# Nanobody substitutions at the surface of a bacterial DOMON-like domain

The target was a bacterial DOMON-like domain-containing protein.

Target sequence: MTYSAALMPHPGTSCEAVRGIGARVSWTGDGGLAFTYLLKGNLAGVRIPPLRQSLRADRLWQHTCFEAFVAVKGGAAYREFNFAPSGEWAVYEFVNYRERAAAAAETLAPKLTVRSTRDSLELDAVINLDRLPAARPGARLKLALCAVIEEESGMLSYWALNHPPGQPDFHHPDAFALEMGPLDAVVVNESAMVKR

Starting nanobody, numbered sequentially along the chain: QVQLQESGGGLVQPGGSLRLSCAASGRTSSNANLGWFRQAPGKGREFVASILGVADFTDYTDSVKGRFTISRDNAKNTMYLQMNNLKPEDTATYYCARAQGVILPDDESYYDHWGQGTQVTVSS

Computed backbone of the complex, before any changes:
Amino acid sequence: MTYSAALMPHPGTSCEAVRGIGARVSWTGDGGLAFTYLLKGNLAGVRIPPLRQSLRADRLWQHTCFEAFVAVKGGAAYREFNFAPSGEWAVYEFVNYRERAAAAAETLAPKLTVRSTRDSLELDAVINLDRLPAARPGARLKLALCAVIEEESGMLSYWALNHPPGQPDFHHPDAFALEMGPLDAVVVNESAMVKR
Amino acid sequence: QVQLQESGGGLVQPGGSLRLSCAASGRTSSNANLGWFRQAPGKGREFVASILGVADFTDYTDSVKGRFTISRDNAKNTMYLQMNNLKPEDTATYYCARAQGVILPDDESYYDHWGQGTQVTVSS
């Protein structure tokens, strides 16, 4: 089962270089998630960070970056994943709307693959859901899928499944427009066994 | 309100080709998700192919991969299904459909507008 959507540009932003952004999400066979982001447009007009080692880095959203937010449905906590075309990534834990957790949980690094042509950029990301707060058998997930696109001019545009009214806000609960699940016992047991 | 109209169906011999069209009327968005479903006599409606928004992500049911190609011309508000190497089991009424937002491409409950259908018959 593969969920698919076109990301919508925020009405207060524009990006002439990008024709559109699609996203796909599926379960992995071991209880993780696989994401595909496909950007189509004139890539010469988009700032794409060069390939680097696949390491954790901060502030990736200041440049072209794909993002996923994952929460258990009905809970306030969520995890933010950033996937840069450089292969760099970040994971942030939140206990409530824009409230960072006091201590970051250890997570396995996302696995990224990036390919591009003159008119397309494809990023594949595989994540695990270890230690996701409130995860239990039968729970469902709510996801937000997002992108920040930096044009060669330095202008940013914001793309998401859904944009709440006002300024771009990927953390807003209404941005979590994808529901997946339910979680099975294998996923929950793996999360519980990582730390005791 | 969006209305969808299929055309291009007909009778063809095994191994032949047809091109189905789905014309949209009313306001449509270039980022809408579009799909083809088919229903054989005595069976439920099943997924054939989909094309996602402006990114043109495509999905196909396994039995048509490599034989069918979905495409879209946004200037004409028209979606196409090129069907090659047709087989008797492809015989069905073919429906085009539209969805918005996040979808499971193969789950008809995500599609909110449907055409009237066009008949495709593959026989000797």
């Amino acid at each position: 089962m593969t969920y698919s959507a076109a990301l919508m540009p925020h009405p207060g932003t524009s990006c002439e270089a990008v024709r559109g952004i699609g996203a796909r999400v599926s379960w992995t066979g071991d209880g993780g998630l696989a994401f595909t982001y496909l950007l189509k447009g004139n890539l010469a007009g988009v700032r794409i960070p060069p390939l680097r080692q696949s390491l954790r880095a901060d502030r990736l959203w200041q440049h072209t970056c794909f993002e996923a937010f994952v929460a258990v449905k009905g809970g306030a906590a969520y995890r933010e994943f950033n996937f840069a075309p450089s292969g760099e990534w970040a994971v942030y834990e939140f206990v409530n709307y824009r409230e960072r957790a006091a201590a970051a949980a250890e997570t396995l690094a996302p696995k990224l693959t990036v390919r591009s042509t003159r008119d397309s950029l494809e990023l594949d990301a595989v994540i695990n859901l270890d230690r996701l707060p409130a995860a239990r058998p039968g729970a469902r997930l709510k996801l937000a899928l997002c992108a920040v696109i930096e044009e060669e001019s330095g202008m940013l545009s914001y793309w998401a499944l859904n944009h709440p009214p006002g300024q771009p806000d990927f953390h807003h609960p209404d941005a979590f427009a994808l529901e997946m699940g339910p979680l099975d016992a294998v996923v929950v047991n793996e999360s519980a066994m990582v730390k005791r | 309100q969006v209305q969808l109209q299929e055309s291009g169906g007909g009778l063809v011999q095994p191994g032949g080709s047809l091109r189905l069209s789905c014309a949209a009327s009313g306001r449509t968005s270039s980022n809408a998700n579009l799909g083809w479903f088919r229903q054989a006599p005595g069976k439920g409606r099943e997924f054939v192919a989909s094309i996602l928004g402006v990114a043109d992500f495509t999905d196909y049911t396994d039995s048509v991969k490599g034989r069918f190609t979905i495409s879209r011309d946004n200037a004409k508000n028209t979606m196409y299904l090129q069907m090659n190497n047709l087989k008797p089991e492809d015989t069905a009424t073919y429906y085009c459909a539209r969805a918005q937002g996040v979808i499971l491409p193969d789950d008809e409950s995500y599609y909110d507008h449907w055409g009237q259908g066009t008949q495709v018959t593959v026989s000797s």

All structures and outcomes here were computed, and none has been confirmed by experiment.

## CDR2 and CDR3 along the target's strands

Variant 1 introduced p.Leu52Ala + p.Gly101Ser + p.Tyr110Phe into the nanobody and was predicted to bind worse than the starting design, which served as the baseline. In CDR2, Leu52 had rested on target Ser4, Ala5 and Ala6, whereas the shorter alanine only grazed Ser4. In CDR3, Ser101 gained a backbone hydrogen bond to target Ala6, and Phe110 remained as marginal as the tyrosine. Binder Thr58 lost its hydrogen bond to target Arg24, and binder Val102 drew away from target Tyr3 and Ala5. These losses may have outweighed the new bond.

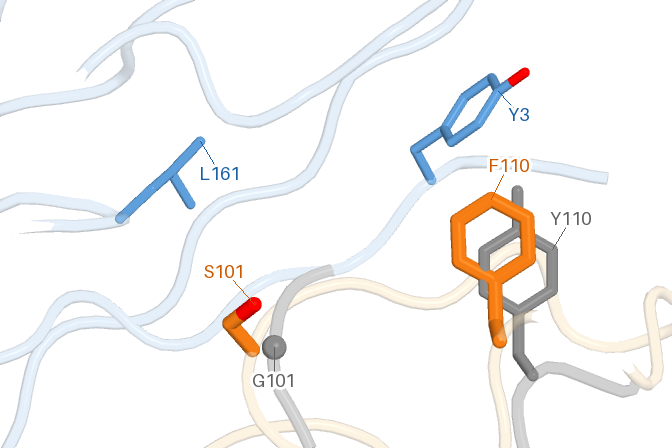
Close-up of p.Gly101Ser and p.Tyr110Phe with target Tyr3 and Leu161, showing old side chains in gray, new ones in orange and target residues in blue. Throughout, dashed lines are the polar contacts of just the one model drawn; the discussion ignores those that don't recur across predictions.

For variant 2, p.Val54Tyr + p.Phe57Gln + p.Tyr110Trp, predicted binding moved sharply downward. Val54 had lain against target Arg19 and Gly20, and Phe57 had covered Gly22, Ala23, Arg24 and Leu38. The variant could not be placed reliably on the target. Added bulk at 54 or a polar amide on the greasy patch under 57 might explain this, although the substitutions were not separated.

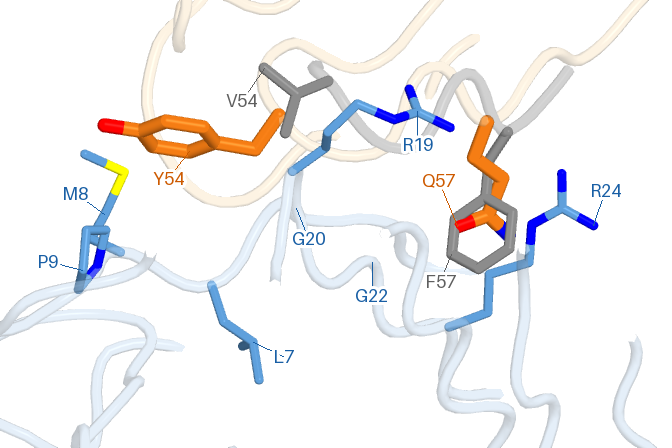
Close-up of p.Phe57Gln and p.Val54Tyr with target residues including Arg19, Gly20, Gly22 and Arg24.

In variant 3, p.Ile103Arg alone gave much weaker predicted binding. Ile103 had formed a backbone hydrogen bond with target Ser4, which the arginine scarcely reached. Binder Val102 also lost its packing on target Tyr3, and a new salt bridge from binder Asp56 to target Lys40 did not compensate. The long, charged side chain probably disturbed how CDR3 lay along the strand.

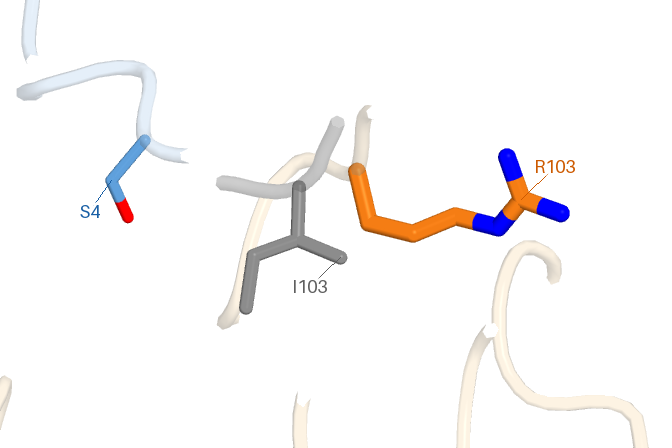
Close-up of p.Ile103Arg with target Ser4.

Variant 4, the p.Leu104Phe mutant, was expected to bind far less avidly than the baseline. Leucine had nestled against target Met1 and Tyr3, but phenylalanine yielded no dependable complex. Since both are hydrophobic, the size or rigidity of the ring was the likelier problem.

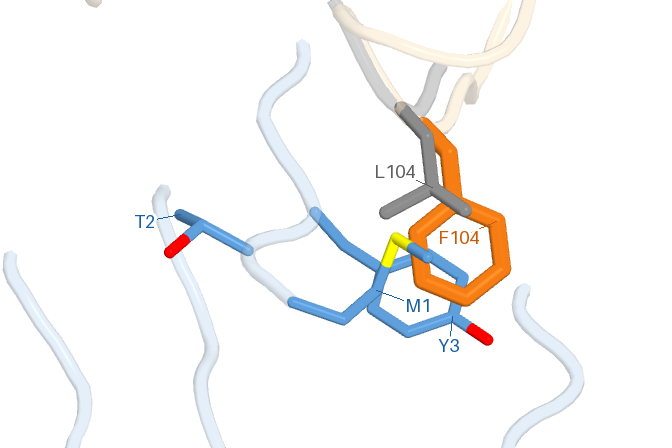
Close-up of p.Leu104Phe with target Met1, Thr2 and Tyr3.

Relative to the baseline, variant 5, p.Leu52Phe + p.Phe57Ile + p.Tyr110Lys, was predicted to bind far worse. Its position on the target was uncertain, leaving no new contacts to interpret. A ring at 52 may have crowded target Ser4 to Ala6, while isoleucine at 57 may have covered less of the patch around target Leu38. The charge added at the peripheral position 110 could also have contributed.

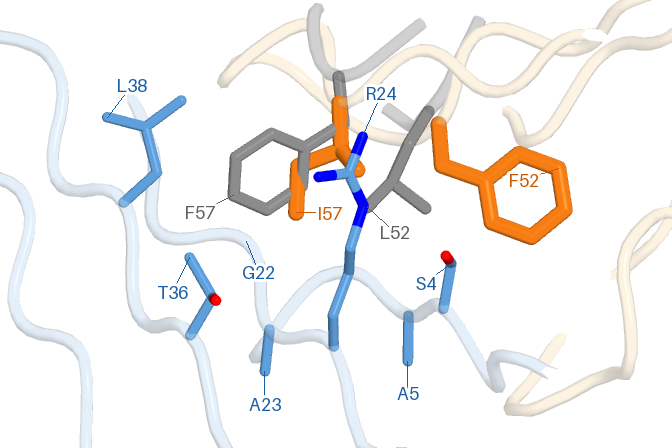
Close-up of p.Phe57Ile and p.Leu52Phe with target residues including Ser4, Ala5, Arg24 and Leu38.

With variant 6, p.Asn33Val + p.Val102Thr + p.Leu104Pro, the direction of predicted binding was downward. In CDR1, position 33 gave up its faint contact with target Ser4. Thr102 retained valine's packing on target Tyr3, Ala5 and Leu178 but lost Leu161, while Pro104 still lay on Met1 and Tyr3. Reduced hydrophobic contact was one possible cause. The starting design remained the baseline.

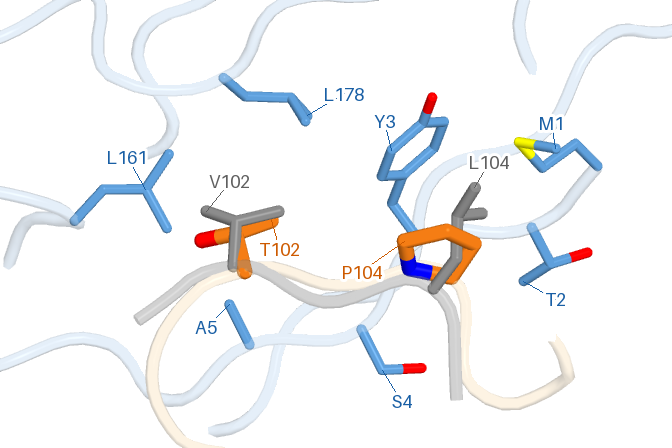
Close-up of p.Val102Thr and p.Leu104Pro with target residues including Met1, Tyr3, Ala5, Leu161 and Leu178.

## The CDR2 face and the residues opposite target Ala6

Variant 7 combined p.Leu52Ile + p.Phe57Met + p.Val102Asn, and the prediction was better binding. Ile52 preserved the packing on target Ser4 to Ala6. The flexible Met57 covered the same patch as phenylalanine and also reached target Thr36. Asn102 exchanged valine's hydrophobic contacts for packing on target Ala6 and Met8, a backbone hydrogen bond with Ala6, and side-chain bonds to the backbones of Ala6 and Leu161. An amide suits exposed backbone because it can both donate and accept hydrogen bonds.

Elsewhere, binder Val54 and Asp56 engaged target Arg19 through a backbone hydrogen bond and a salt bridge, respectively. Binder Leu104 left target Met1 and Tyr3 and took over the Ser4 backbone bond from Ile103. No substitution could be credited separately, and all three entered the new baseline.

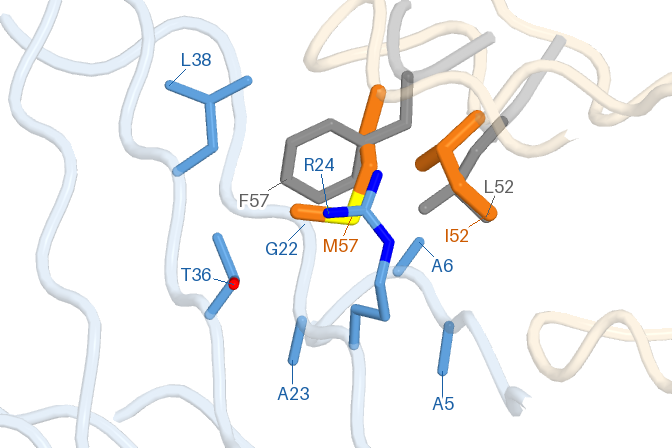
Close-up of p.Phe57Met and p.Leu52Ile with target residues including Ala5, Ala6, Arg24, Thr36 and Leu38.

The p.Ile52Phe + p.Val54Ile + p.Ile103Phe mutant, variant 8, was expected to bind much less avidly than this baseline. The original residues had touched target Ser4 to Ala6 (from 52), Arg19 and Gly20 (from 54), and Ala5 and Ala177 (from 103). With all three enlarged, no credible arrangement emerged. Crowding was plausible, because small target residues let a partner approach closely and can leave little room for extra bulk.

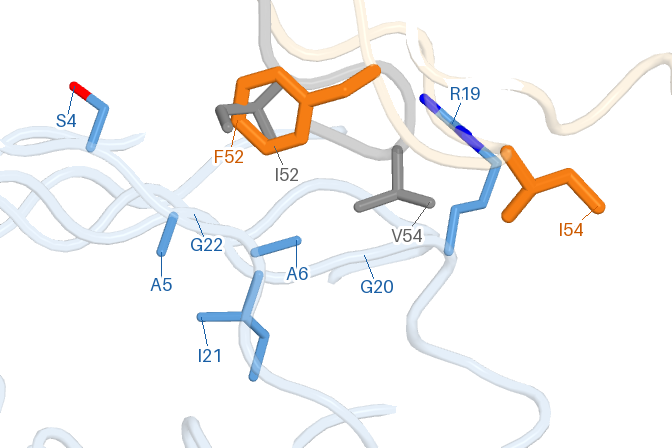
Close-up of p.Ile52Phe and p.Val54Ile with target Ser4 to Ala6 and Arg19 to Gly22.

Compared with the baseline, variant 9, p.Ile52Met + p.Asp59Lys + p.Asn102Lys, was predicted to bind worse. Met52 kept isoleucine's contacts, and Lys59 added a hydrogen bond to the backbone of target Thr2. Lys102 maintained the backbone pairing with target Ala6 and a bond to Leu161, but lost asparagine's side-chain bond and packing at Ala6. Binder Ile103 also left target Ala5. A poorer fit of CDR3, or positive charge at 59 near target Arg24, may have been responsible.

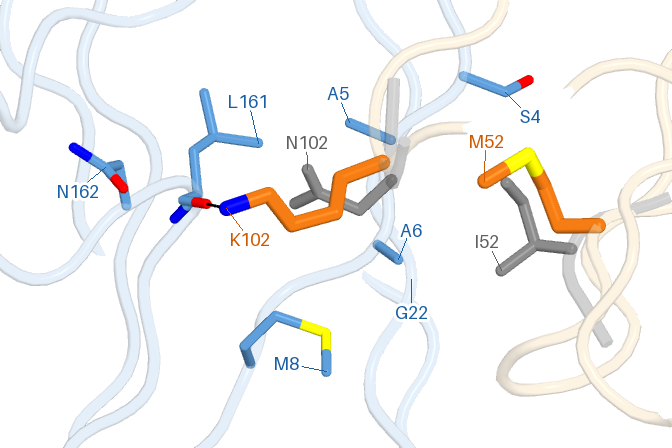
Close-up of p.Asn102Lys and p.Ile52Met with target residues including Ser4, Ala6, Met8 and Leu161.

## CDR3 beside the target's N-terminus

For variant 10, p.Asp106Glu, predicted binding showed essentially no movement. Aspartate had brushed target Met1, and glutamate brushed Thr2 instead. Lengthening an acidic side chain at the rim apparently mattered little, and the baseline was kept.

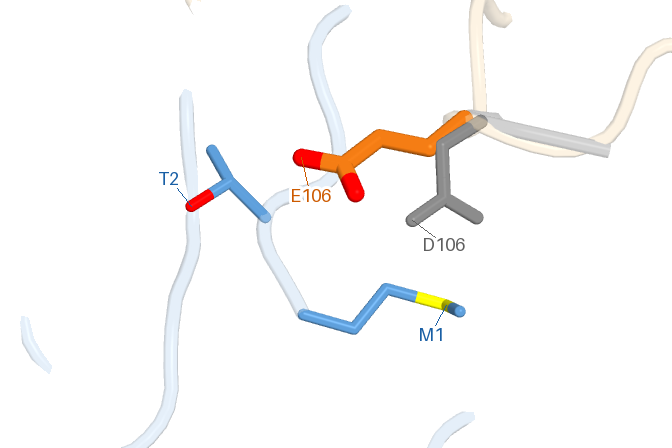
Close-up of p.Asp106Glu with target Met1 and Thr2.

Variant 11, p.Leu104Ile, came out with about the same predicted binding. Isoleucine preserved the backbone hydrogen bond to target Ser4 and added packing against that residue. The position seemed to tolerate either aliphatic shape, and the substitution was not carried forward.

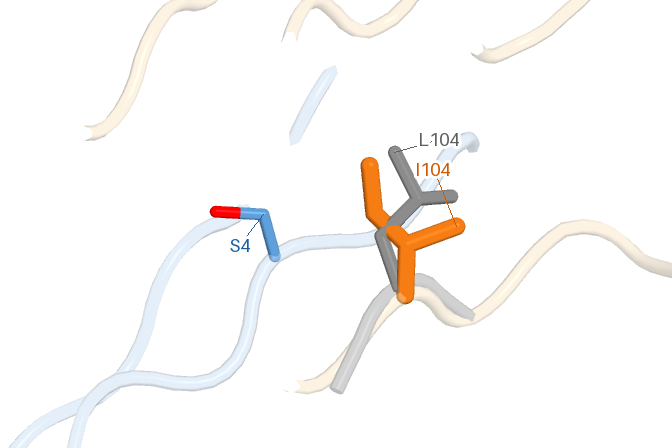
Close-up of p.Leu104Ile with target Ser4.

Variant 12, the p.Leu104Ser mutant, was expected to bind far more weakly than the baseline. Serine bonded to the backbone of target Thr2 and touched Tyr3, while the Ser4 backbone bond passed back to binder Ile103. Binder Asn102 lost its hydrogen bonds to target Ala6, and binder Asp56 lost its salt bridge to target Arg19. The loop appeared to have slipped along the strand, suggesting that an aliphatic side chain at 104 helped keep it aligned.

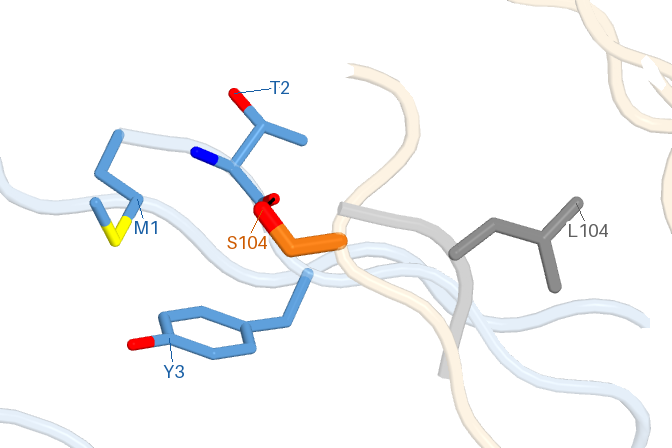
Close-up of p.Leu104Ser with target Met1, Thr2 and Tyr3, with the old binder superimposed on the new pose.

Relative to the baseline, variant 13, p.Ile52Val + p.Asp59Asn + p.Ile103Glu, was predicted to bind far worse. Val52 still met target Ser4 to Ala6, and Asn59 touched Thr2 and Arg24. Glu103, however, replaced isoleucine's packing on target Ala5 and Ala177 with only glancing contacts, and the binder's hydrogen bond and salt bridge to target Arg19 disappeared. As with arginine, a charge at 103 may have been ill suited to this largely nonpolar surface, although here it was not isolated.

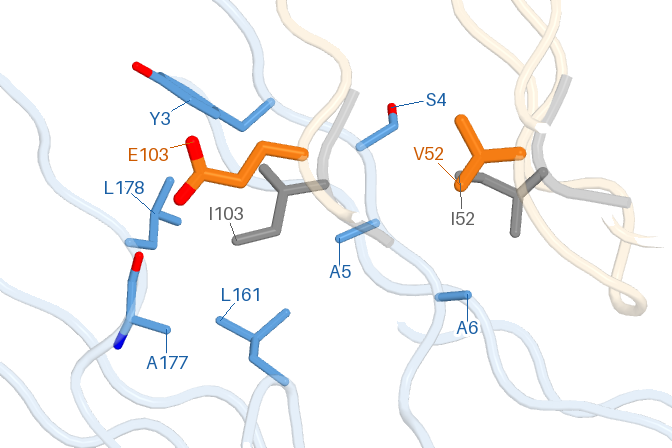
Close-up of p.Ile52Val and p.Ile103Glu with target residues including Ser4, Ala5, Ala177 and Leu178.

With variant 14, p.Val54Ser + p.Leu104Val + p.Asp106Glu, predicted binding moved upward. Ser54 kept the backbone hydrogen bond to target Arg19 but shed the packing on Gly20. Val104 retained the backbone bond to target Ser4, and Glu106 stayed at the fringe near Met1 and Thr2. The contacts did not explain the gain, and p.Asp106Glu alone had been neutral. All three substitutions joined the baseline.

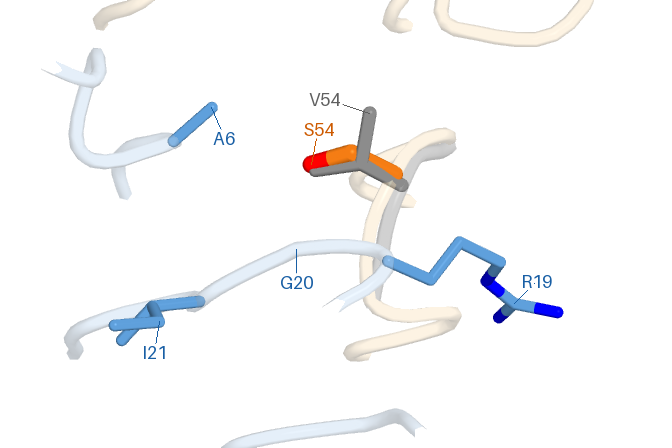
Close-up of p.Val54Ser with target Ala6, Arg19, Gly20 and Ile21.

In variant 15, p.Pro105Ser gave better predicted binding. Serine lay against target Tyr3, as proline had. Around it, binder Val104 gained packing on target Ser4 and binder Tyr110 on target Tyr3, while binder Ile103 left target Ala5. Removing proline's backbone constraint may have allowed CDR3 to settle more favorably. This variant became the baseline.

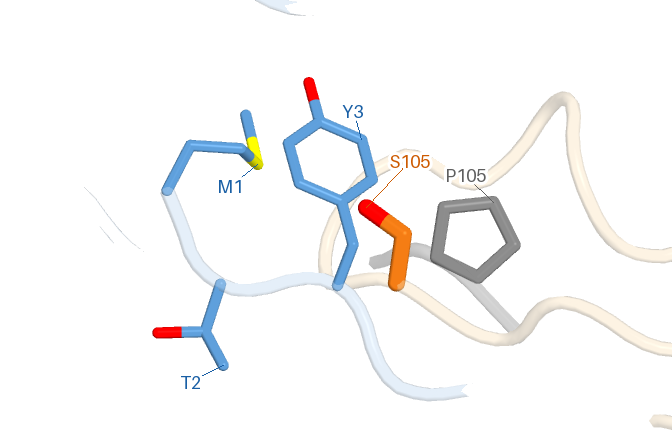
Close-up of p.Pro105Ser with target Met1, Thr2 and Tyr3.

## The binder residues around target Arg19, Arg24 and Leu178

Variant 16, the p.Ile52Tyr + p.Asp56Arg + p.Asp59Gly mutant, was expected to bind far less avidly than the baseline. Asp56 and Asp59 had formed salt bridges with target Arg19 and Arg24, respectively, and Ile52 had covered Ser4 to Ala6. The nanobody now docked differently: Tyr52 found no stable partner, Gly59 only skimmed the target's N-terminus, and Arg56 bonded to the backbones of target Ala6 and Leu161. Lost charge pairing and the bulk at 52 could each have displaced it.

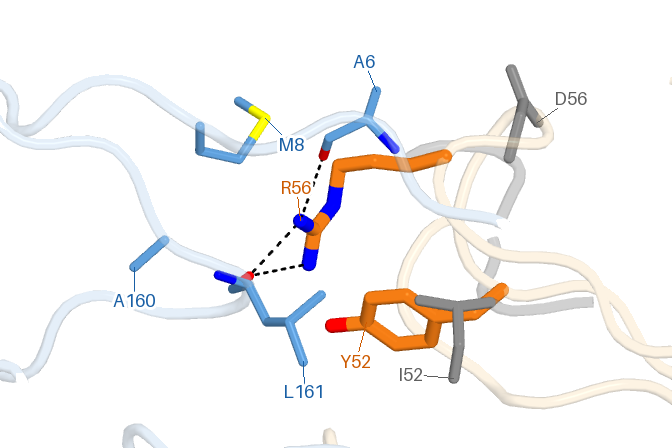
Close-up of p.Asp56Arg and p.Ile52Tyr with target Ala6, Met8, Ala160 and Leu161, with the old binder superimposed on the new pose.

Against the baseline, variant 17, p.Ser54Pro + p.Asp59Glu + p.Ile103Leu, was predicted to bind about the same. Pro54 kept the backbone bond to target Arg19 and added packing there and on Gly20. Glu59 preserved the Arg24 salt bridge but lost the hydrogen bond to target Ser4, and Leu103 touched target Tyr3 as well as Leu178. Binder Asp56 lost its salt bridge, and binder Ile52 and Val104 no longer packed against target Ser4. Gains and losses seemed to cancel, and the baseline was retained.

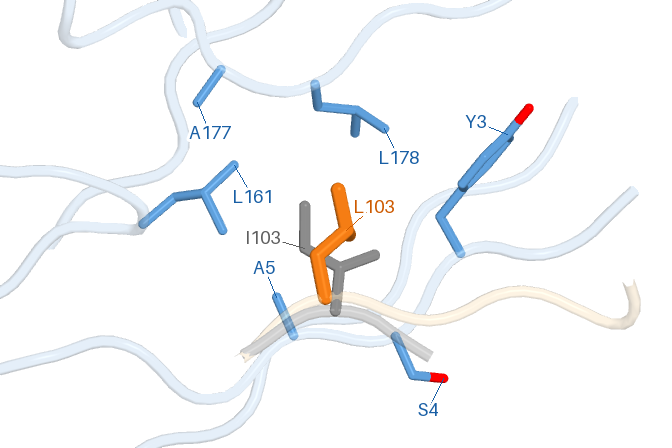
Close-up of p.Ile103Leu with target residues including Tyr3, Ala5, Ala177 and Leu178.

## The interface as a whole

The best design was variant 15, which carried p.Leu52Ile + p.Val54Ser + p.Phe57Met + p.Val102Asn + p.Pro105Ser + p.Leu104Val + p.Asp106Glu. Its interface was modelled with confidence, and its predicted binding was far better than that of the starting nanobody.

Final sequence: QVQLQESGGGLVQPGGSLRLSCAASGRTSSNANLGWFRQAPGKGREFVASIIGSADMTDYTDSVKGRFTISRDNAKNTMYLQMNNLKPEDTATYYCARAQGNIVSEDESYYDHWGQGTQVTVSS

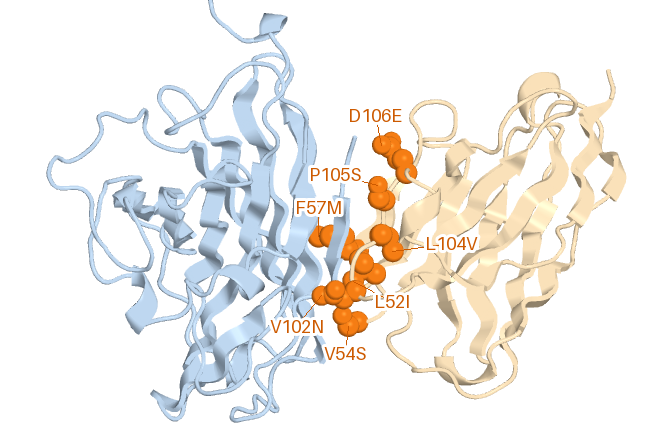
The whole final complex, with the target in pale blue, the binder in pale orange and the side chains that differ from the start as orange spheres.

In CDR2, the predictions favored a medium aliphatic residue such as Ile52 over target Ser4 to Ala6, and a hydrophobic one such as Met57 across Gly22 to Arg24, Thr36 and Leu38. They also favored a compact residue at 54, bonded through backbone to target Arg19, and acidic residues at 56 and 59 facing Arg19 and Arg24. These preferences all came from combined substitutions and were therefore tentative.

In CDR3, the predictions favored backbone pairing with the target's N-terminal strand, with Asn102 bonding to Ala6 and Leu161 and an aliphatic residue at 104 opposite Ser4. Position 103 was best served by isoleucine or leucine against target Leu178, and 105 by serine rather than proline beside target Tyr3. The choices to avoid, on the same computed evidence, were phenylalanine or serine at 104, a charge at 103 and, less certainly, an aromatic ring at 52.